# Edits to a nanobody modelled against a YozE SAM-like domain-containing protein

Target, a YozE SAM-like domain-containing protein from Streptomycetaceae: MDYQQNRTFRAWLVSYAQLHGPLGDLARSVLDDPEWPQGADDLERCRARLVARGADTGALDTLEEAWERYRRGR

Starting nanobody, numbered sequentially along its chain: QVQLQESGGGLEQAGDSLRLSCAASGLTFSTDNMGWFRQAPGKEREFVAYIRAKRGTTYYTNSVKGRFTISRDNAKNTVYLQMNSLKPEDTAVYYCARDPFLGLGLPEDEGTYWGQGTQVTVSS

Backbone model:
């Protein structure tokens, strides 16, 4: 039986798509990516997807900081 | 108690350079992400620059890219903003911030600490 879960990392991240700055930029890029990892909270799959898209170090660091905050429950 | 004290503001001419400093006290600086925000008269506070503790990765708002550089000195618990090629539209009170979440300036009761600000005025 599936539990009613907290938001996945993707769902949490895209909720910031209206913000200016690096978090909003990442959120919008995830919204626009039909191949973004779905349903699994797996930082390394997300990182691999950004690398495959040619993301720079800034985008990768943004992903990492966003993940750290998501995992702390915010 | 966290305290942030900005300094280095002043009156400059367009094209000049200016370096702002922000001294942090009361917390372990080396693990904090730090940022600069500014507020022009009649406008809301806006993101300028951000530096992560981890790896020192930096981010800038588009209007300052190539002109401003954020840096940190963990031994002195200080973050800097080097502002080159100043323009009149850079006129604002500049605020240092501790733990701005990826450039999002949250109120203090939500985890971001703010300095009192330093005025930068740029004449044409």
């Amino acid at each position: 039986m599936d539990y009613q879960q907290n938001r996945t990392f993707r769902a949490w991240l895209v909720s910031y798509a209206q913000l200016h700055g690096p978090l909003g930029d990442l959120a919008r890029s995830v919204l626009d990516d039909p191949e973004w990892p779905q349903g699994a909270d797996d930082l390394e799959r997300c990182r691999a997807r950004l690398v495959a898209r040619g993301a720079d170090t800034g985008a990768l660091d943004t992903l990492e900081e966003a993940w750290e905050r998501y995992r702390r429950g915010r | 108690q966290v305290q942030l004290q900005e300094s280095g503001g002043g009156l400059e001419q367009a094209g000049d350079s200016l370096r702002l400093s922000c001294a942090a006290s009361g917390l372990t600086f080396s693990t904090d992400n730090m940022g600069w925000f500014r507020q022009a008269p009649g406008k809301e506070r806006e993101f300028v620059a951000y530096i992560r503790a981890k790896r020192g990765t930096t981010y800038y708002t588009n209007s300052v890219k190539g002109r401003f550089t954020i840096s940190r000195d963990n031994a002195k618990n200080t973050v800097y903003l080097q502002m080159n090629s100043l323009k009149p539209e850079d006129t604002a009170v500049y605020y240092c911030a501790r733990d701005p979440f990826l450039g999002l300036g949250l109120p203090e009761d939500e985890g971001t600490y703010w300095g009192q600000g330093t005025q930068v005025t740029v004449s044409s």

All structures and binding effects described here were computed, and none was measured.

## Lysine in place of Arg55 and tryptophan in place of Phe101

Once lysine in place of Arg55 (CDR2) and tryptophan in place of Phe101 (CDR3) were introduced, the predicted interaction with the target remained essentially unaltered. The first edit preserved a positive charge and the second enlarged an aromatic ring. Neither the starting binder nor this mutant could be placed reliably on the target, so no contacts could be compared. The starting design remained the running best.

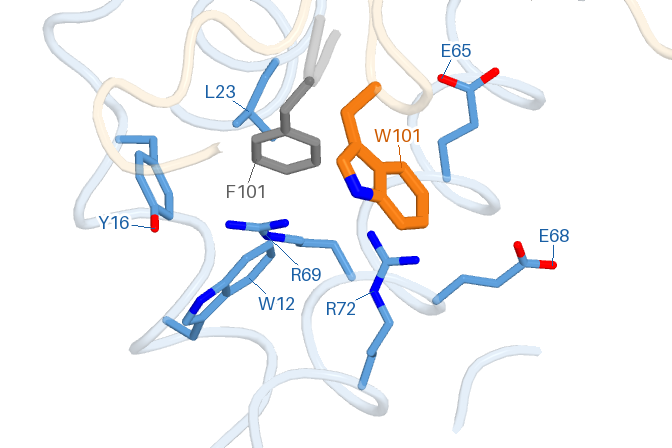
Tryptophan in place of binder Phe101, with target residues including Trp12, Tyr16, Leu23 and Arg69; in the close-ups, the old side chain is gray, the new one orange and the target's residues blue. These views use one predicted model apiece and draw its polar contacts as dashes; the text goes by what most predictions agree on, which may be fewer bonds.

## Phenylalanine in place of Leu102

Phenylalanine in place of Leu102, in CDR3, seemed not to matter for predicted binding. Whereas the leucine had no dependable placement, the new ring lay against target Trp12, Tyr16, Leu23 and Arg69. Such a largely nonpolar patch would ordinarily suit an aromatic side chain, so the contacts did not explain the lack of benefit. The edit was not kept.

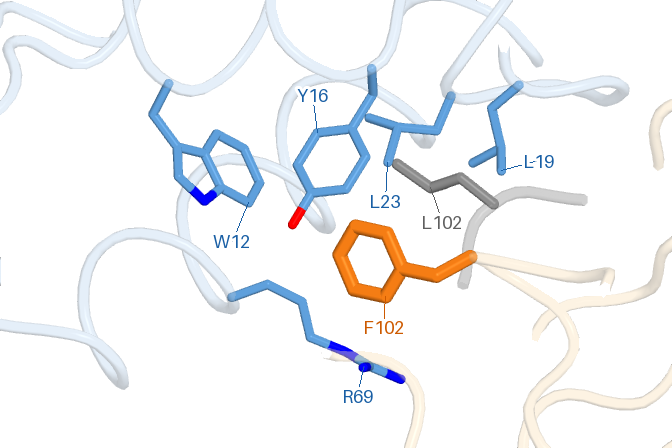
Phenylalanine in place of binder Leu102, with target Trp12, Tyr16, Leu19, Leu23 and Arg69, and the old binder laid onto the new pose.

## Tyrosines in place of Thr57 and Leu106

With the running best as the baseline, tyrosines in place of binder Thr57 (CDR2) and Leu106 (CDR3) left predicted affinity about where it was. Each edit added a ring and supplied a phenolic hydroxyl, but the binder's position on the target stayed uncertain and no contacts could be assigned. Neither edit was retained.

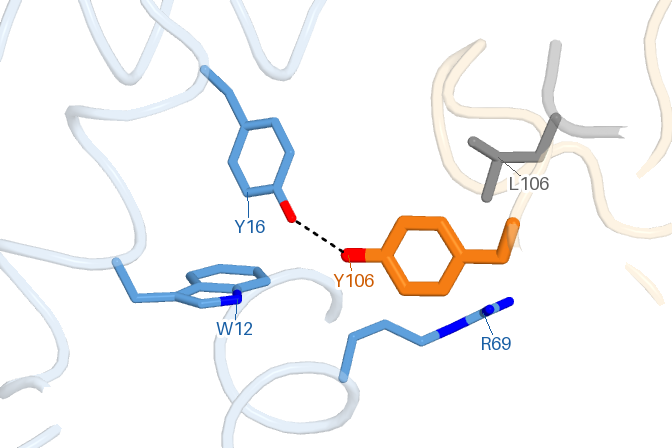
Tyrosine in place of binder Leu106, with target Trp12, Tyr16 and Arg69, and the old binder laid onto the new pose.

## Tryptophan in place of Tyr59

For the mutant with tryptophan in place of Tyr59, in CDR2, the interface was predicted to bind far better. The previously unsettled binder took up a defined pose, in which Trp59 rested against target Gly21, Pro22 and Asp25 and formed a hydrogen bond with Asp25. Glycine and proline offer a shallow surface that a broad, flat ring can cover, and the indole NH can donate to a carboxylate. This combination probably helped to anchor the binder. The mutant became the running best.

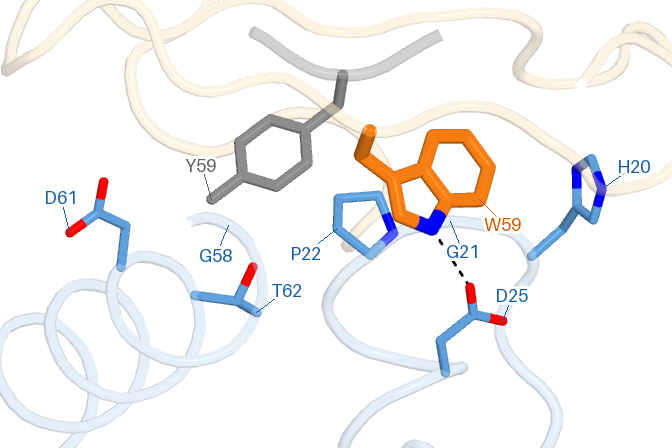
Tryptophan in place of binder Tyr59, with target residues including Gly21, Pro22 and Asp25.

## Threonine in place of Trp59 and leucine in place of Gly103

Introduced into the binder, threonine in place of Trp59 and leucine in place of Gly103 (CDR3) gave a predicted affinity that was severely compromised. Thr59 hydrogen-bonded to target Asp61, giving up the tryptophan's contacts with Gly21, Pro22 and Asp25. Gly103 had only grazed target Leu19 and His20, whereas Leu103 lay against Asp61 and Glu65, with a backbone hydrogen bond to the latter.

The pose shifted, and although binder Leu106 reached target Leu23, binder Phe47 and Thr61 lost their hold on target His20. Removal of the indole was a plausible cause, but so was a bulky side chain at a formerly flexible glycine. Both edits were discarded.

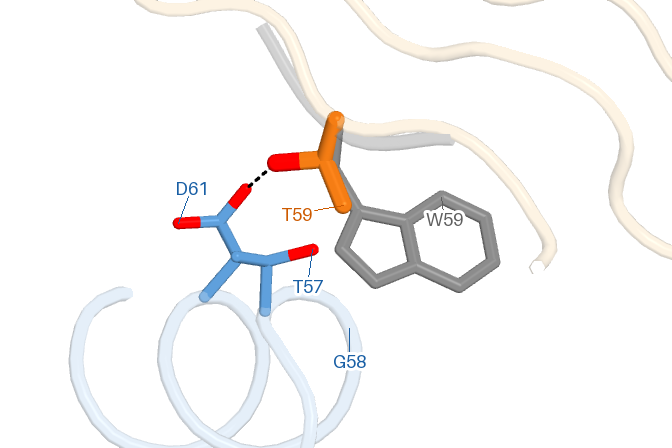
Threonine in place of binder Trp59, with target Thr57, Gly58 and Asp61, and the old binder laid onto the new pose.

## Tryptophan in place of Arg52

Tryptophan in place of Arg52, in CDR2, was predicted to leave the binder better able to bind the target. The arginine had lain against target Asp61 and Glu65, forming a salt bridge with Glu65 and hydrogen bonds with Thr62 and the Gly58 backbone. The tryptophan instead covered Pro22, Gly58, Asp61 and Thr62 and hydrogen-bonded to Glu65. Despite the acidic surroundings, a wide, rigid surface that retained a hydrogen-bond donor was apparently worth more than the positive charge. This mutant became the running best.

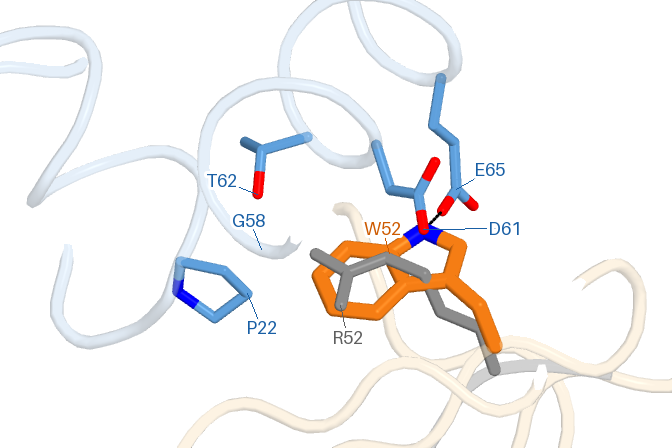
Tryptophan in place of binder Arg52, with target Pro22, Gly58, Asp61, Thr62 and Glu65.

## Serine in place of Thr57

Once serine was introduced in place of binder Thr57, the modelled interaction persisted at about the same strength. The threonine had touched target Thr57 and Asp61 and hydrogen-bonded to Asp61. The serine hydrogen-bonded to both but fitted closely only against target Thr57. The extra polar contact may have offset the missing methyl group. The running best was unchanged.

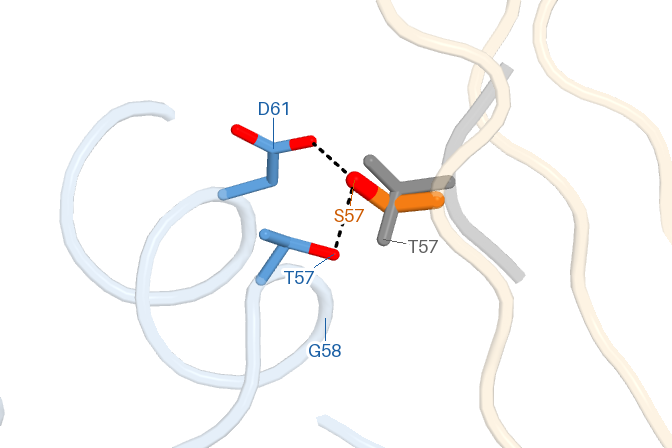
Serine in place of binder Thr57, with target Thr57, Gly58 and Asp61.

## Histidines in place of Tyr50 and Phe101

Histidines in place of Tyr50 (CDR2) and Phe101 seemed to hurt predicted binding greatly. Tyr50 had leaned on target Pro22 and hydrogen-bonded to Glu65, while His50 made no lasting contact. Phe101 had nestled among target Pro22, Leu23, Thr62, Glu65, Ala66 and Arg69, while His101 merely brushed Glu65. The smaller, more polar rings probably filled neither site, and a new contact between binder Leu106 and target Leu23 did not compensate. The loss could not be apportioned between the edits, and neither was kept.

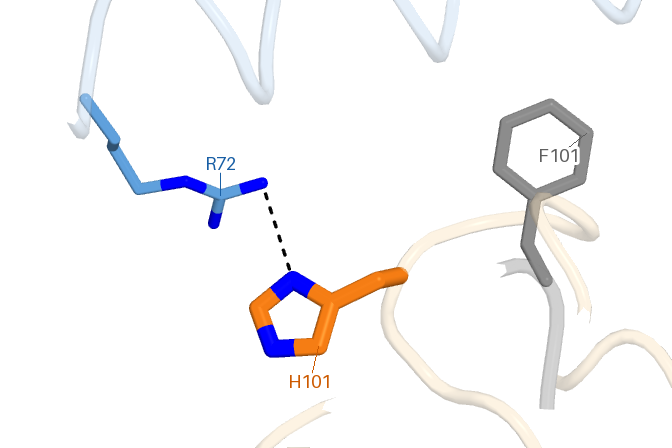
Histidine in place of binder Phe101, with target Arg72, and the old binder laid onto the new pose.

## Glutamate in place of Asp99

Relative to the running best, glutamate in place of Asp99, in CDR3, lowered predicted affinity sharply. The aspartate had formed a salt bridge with target Arg69 while sitting near the like-charged Glu65. The glutamate made no persistent target contact, and hydrogen bonds from the binder's Phe47 backbone to target His20 and from binder Tyr50 to target Glu65 also disappeared. Since the charge was unchanged, the extra methylene presumably misplaced the carboxylate and disturbed the surrounding fit. Asp99 was retained.

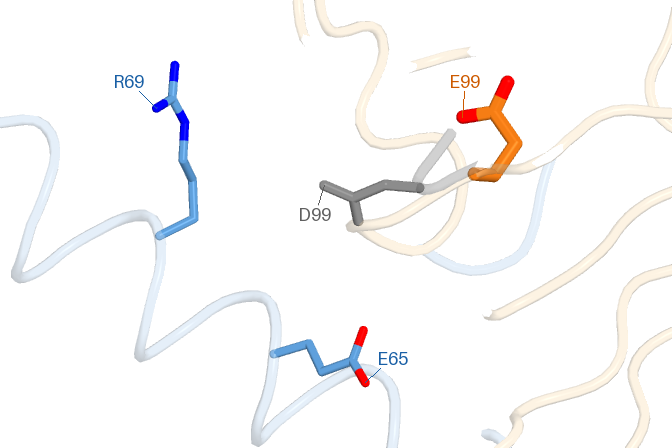
Glutamate in place of binder Asp99, with target Glu65 and Arg69.

## Leucines in place of Tyr50 and Glu110

For the mutant with leucines in place of Tyr50 and Glu110 (CDR3), the interface was predicted to bind far worse. Leu50 scarcely reached target Pro22 and had no hydroxyl to maintain the hydrogen bond with Glu65. Position 110 did not engage the target consistently with either side chain, and binder Leu104 gained a contact with target Arg69. The contacts pointed to the loss of Tyr50, although an indirect effect of Leu110 on the loop could not be excluded. Both edits were dropped.

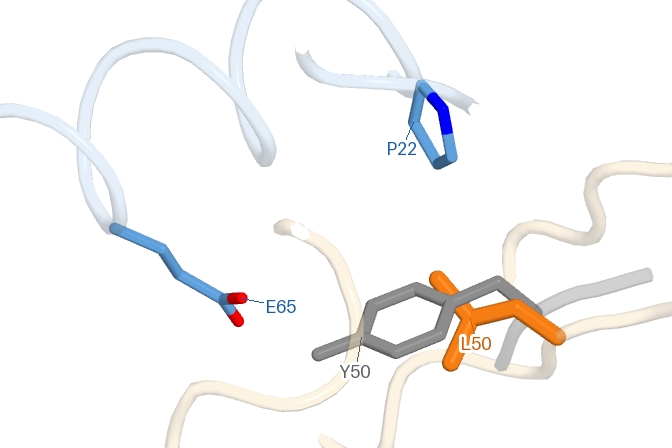
Leucine in place of binder Tyr50, with target Pro22 and Glu65.

## Glutamine in place of Phe101

Introduced alone, glutamine in place of Phe101 gave a greatly reduced predicted affinity. The glutamine touched and hydrogen-bonded to target Arg69, which binder Leu104 now also reached, but the phenyl ring's contacts with Pro22, Leu23, Thr62, Glu65 and Ala66 were gone. Together with the earlier histidine mutant, this suggested that the site needed nonpolar bulk, for which a hydrogen bond was a poor substitute. Phe101 was retained.

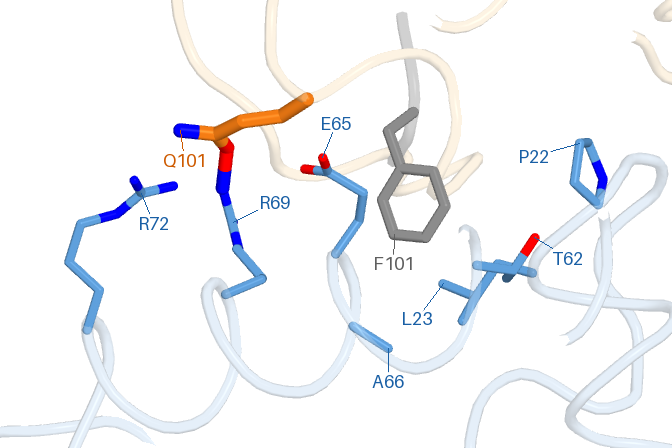
Glutamine in place of binder Phe101, with target residues including Pro22, Leu23, Ala66 and Arg69.

## Serine in place of Thr57 and glycine in place of Leu104

The mutant with serine in place of binder Thr57 and glycine in place of Leu104 (CDR3) was predicted to be better able to bind the target. Ser57 preserved the threonine's close fit against target Thr57 and Asp61 and its hydrogen bond to Asp61, and added a hydrogen bond to target Thr57. Leu104 had made only glancing contact with target Leu19, and Gly104 made none that lasted. Hydrogen bonds from the binder's Phe47 backbone and Thr61 to target His20 were lost.

Because serine alone had made little difference on the same background, the gain probably depended on the glycine, alone or in combination. Glycine may have let CDR3 settle more easily, but the contacts did not show this. Both edits entered the running best.

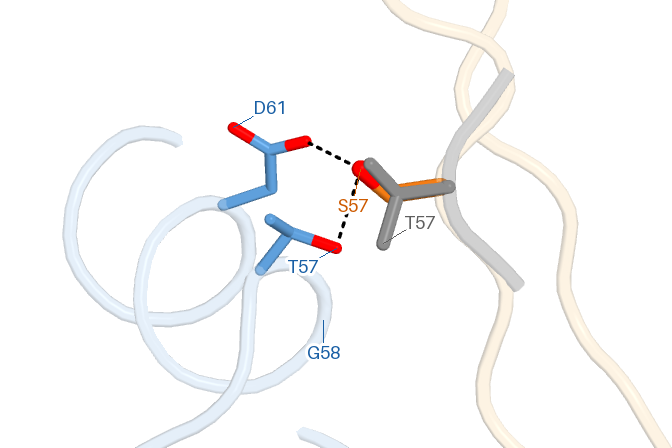
Serine in place of binder Thr57, with target Thr57, Gly58 and Asp61.

## Tyrosine in place of Trp59 and arginine in place of Pro107

Once tyrosine in place of Trp59 and arginine in place of Pro107 (CDR3) were introduced, the predicted interaction weakened. Tyr59 kept the contact with target Pro22 and the contact and hydrogen bond with Asp25, but touched Gly58 instead of Gly21. Binder Phe101 also lost contact with Pro22. Neither residue at position 107 engaged the target consistently. The result agreed with the earlier advantage of tryptophan over tyrosine, although removing a proline could also have loosened CDR3. Neither edit was kept.

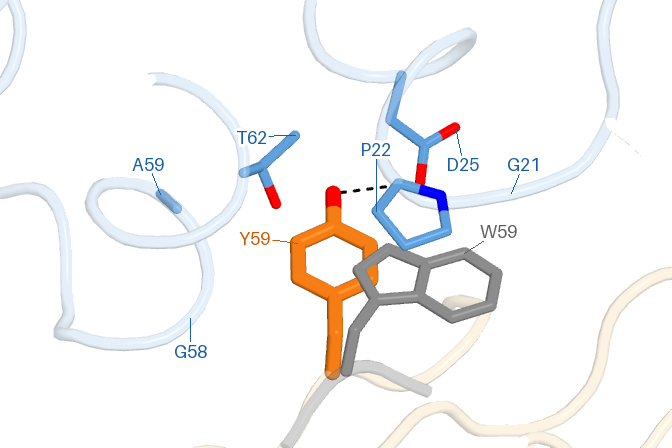
Tyrosine in place of binder Trp59, with target residues including Gly21, Pro22, Asp25 and Gly58.

## Phenylalanine in place of Trp52

Phenylalanine in place of Trp52 seemed to hurt predicted binding. The smaller ring still met target Asp61 and Thr62, but it no longer covered Pro22 or Gly58 and had no donor for Glu65. Binder Asn33 and Tyr50 also lost their hydrogen bonds to Glu65, as did binder Ser57 to target Thr57. The indole thus appeared to support neighbouring contacts as well as its own, and it was retained.

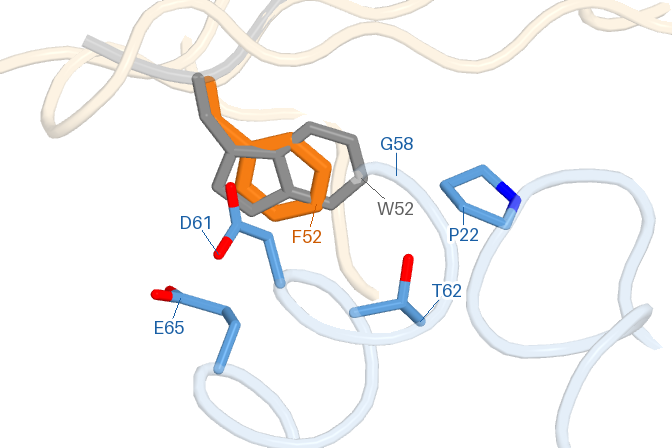
Phenylalanine in place of binder Trp52, with target Pro22, Gly58, Asp61, Thr62 and Glu65.

## Leucine in place of Glu108

Measured against the running best, leucine in place of Glu108, in CDR3, kept predicted affinity near baseline. The glutamate had just skimmed target Tyr16, and the leucine just skimmed Arg74. The position probably lay too far out for either charge or hydrophobicity to count for much. The edit was not carried forward.

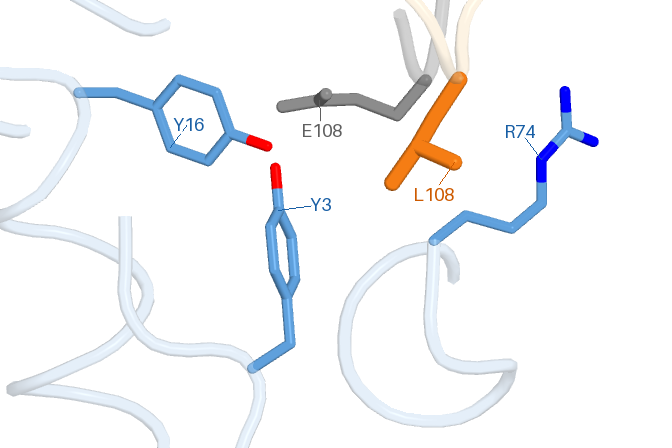
Leucine in place of binder Glu108, with target Tyr3, Tyr16 and Arg74.

## Leucine in place of Trp52

For the mutant with leucine in place of Trp52, the interface was predicted to bind far worse. The leucine met only target Asp61, abandoning Pro22, Gly58, Thr62 and the hydrogen bond to Glu65. Binder Tyr50 lost its hydrogen bond to Glu65 and binder Ser57 came away from target Thr57, while binder Leu102 gained a contact with target Leu23. The decline from tryptophan through phenylalanine to leucine suggested that hydrophobicity was insufficient without a large, flat surface. The edit was discarded.

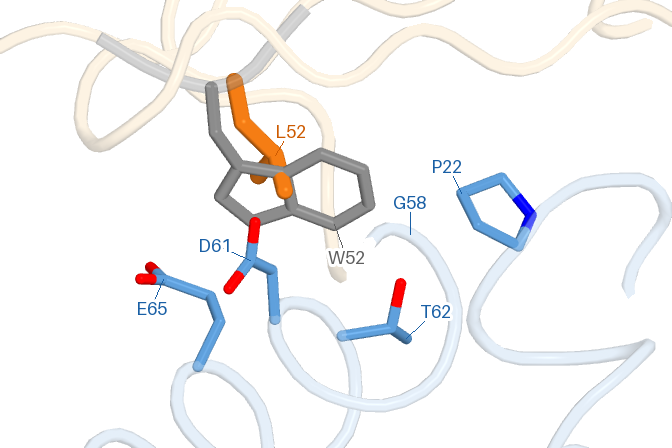
Leucine in place of binder Trp52, with target Pro22, Gly58, Asp61, Thr62 and Glu65.

## The final design and what the predictions favored

The best design overall carried tryptophans in place of Arg52 and Tyr59, serine in place of Thr57 and glycine in place of Leu104. It was predicted to bind far better than the starting nanobody, with a confidently modelled interface.

Final sequence: QVQLQESGGGLEQAGDSLRLSCAASGLTFSTDNMGWFRQAPGKEREFVAYIWAKRGSTWYTNSVKGRFTISRDNAKNTVYLQMNSLKPEDTAVYYCARDPFLGGGLPEDEGTYWGQGTQVTVSS

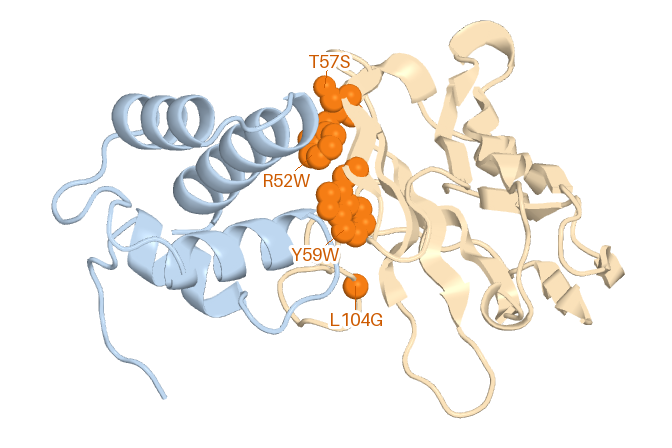
The whole final complex, with the target pale blue, the binder pale orange and the side chains that differ from the start shown as orange spheres.

The predictions favored aromatic side chains gathered around target Pro22. Binder positions 52 and 59 were best served by tryptophan, which combined broad coverage with a hydrogen bond to target Glu65 or Asp25, respectively. Position 101 favored the nonpolar phenylalanine ring, which also reached target Leu23 and Ala66. Tyr50 linked Pro22 with Glu65, although it was only replaced alongside other edits. Position 99 favored the short aspartate for pairing with target Arg69. A small hydroxyl side chain suited binder position 57, and glycine at 104 was favored in the company of Ser57.

Other contacts were modelled without being tested in this pose. Binder Phe47 covered target His20 to Pro22, Asn33 hydrogen-bonded to Glu65, and Leu102 and Leu106 lay against Tyr16. Binder Lys54 and Arg55 formed salt bridges with target Glu64, and Arg55 also with Asp61.

The predictions argued against shrinking either tryptophan, replacing Tyr50, making position 101 polar or lengthening Asp99, and they offered no reward for added hydrophobicity at the peripheral position 108.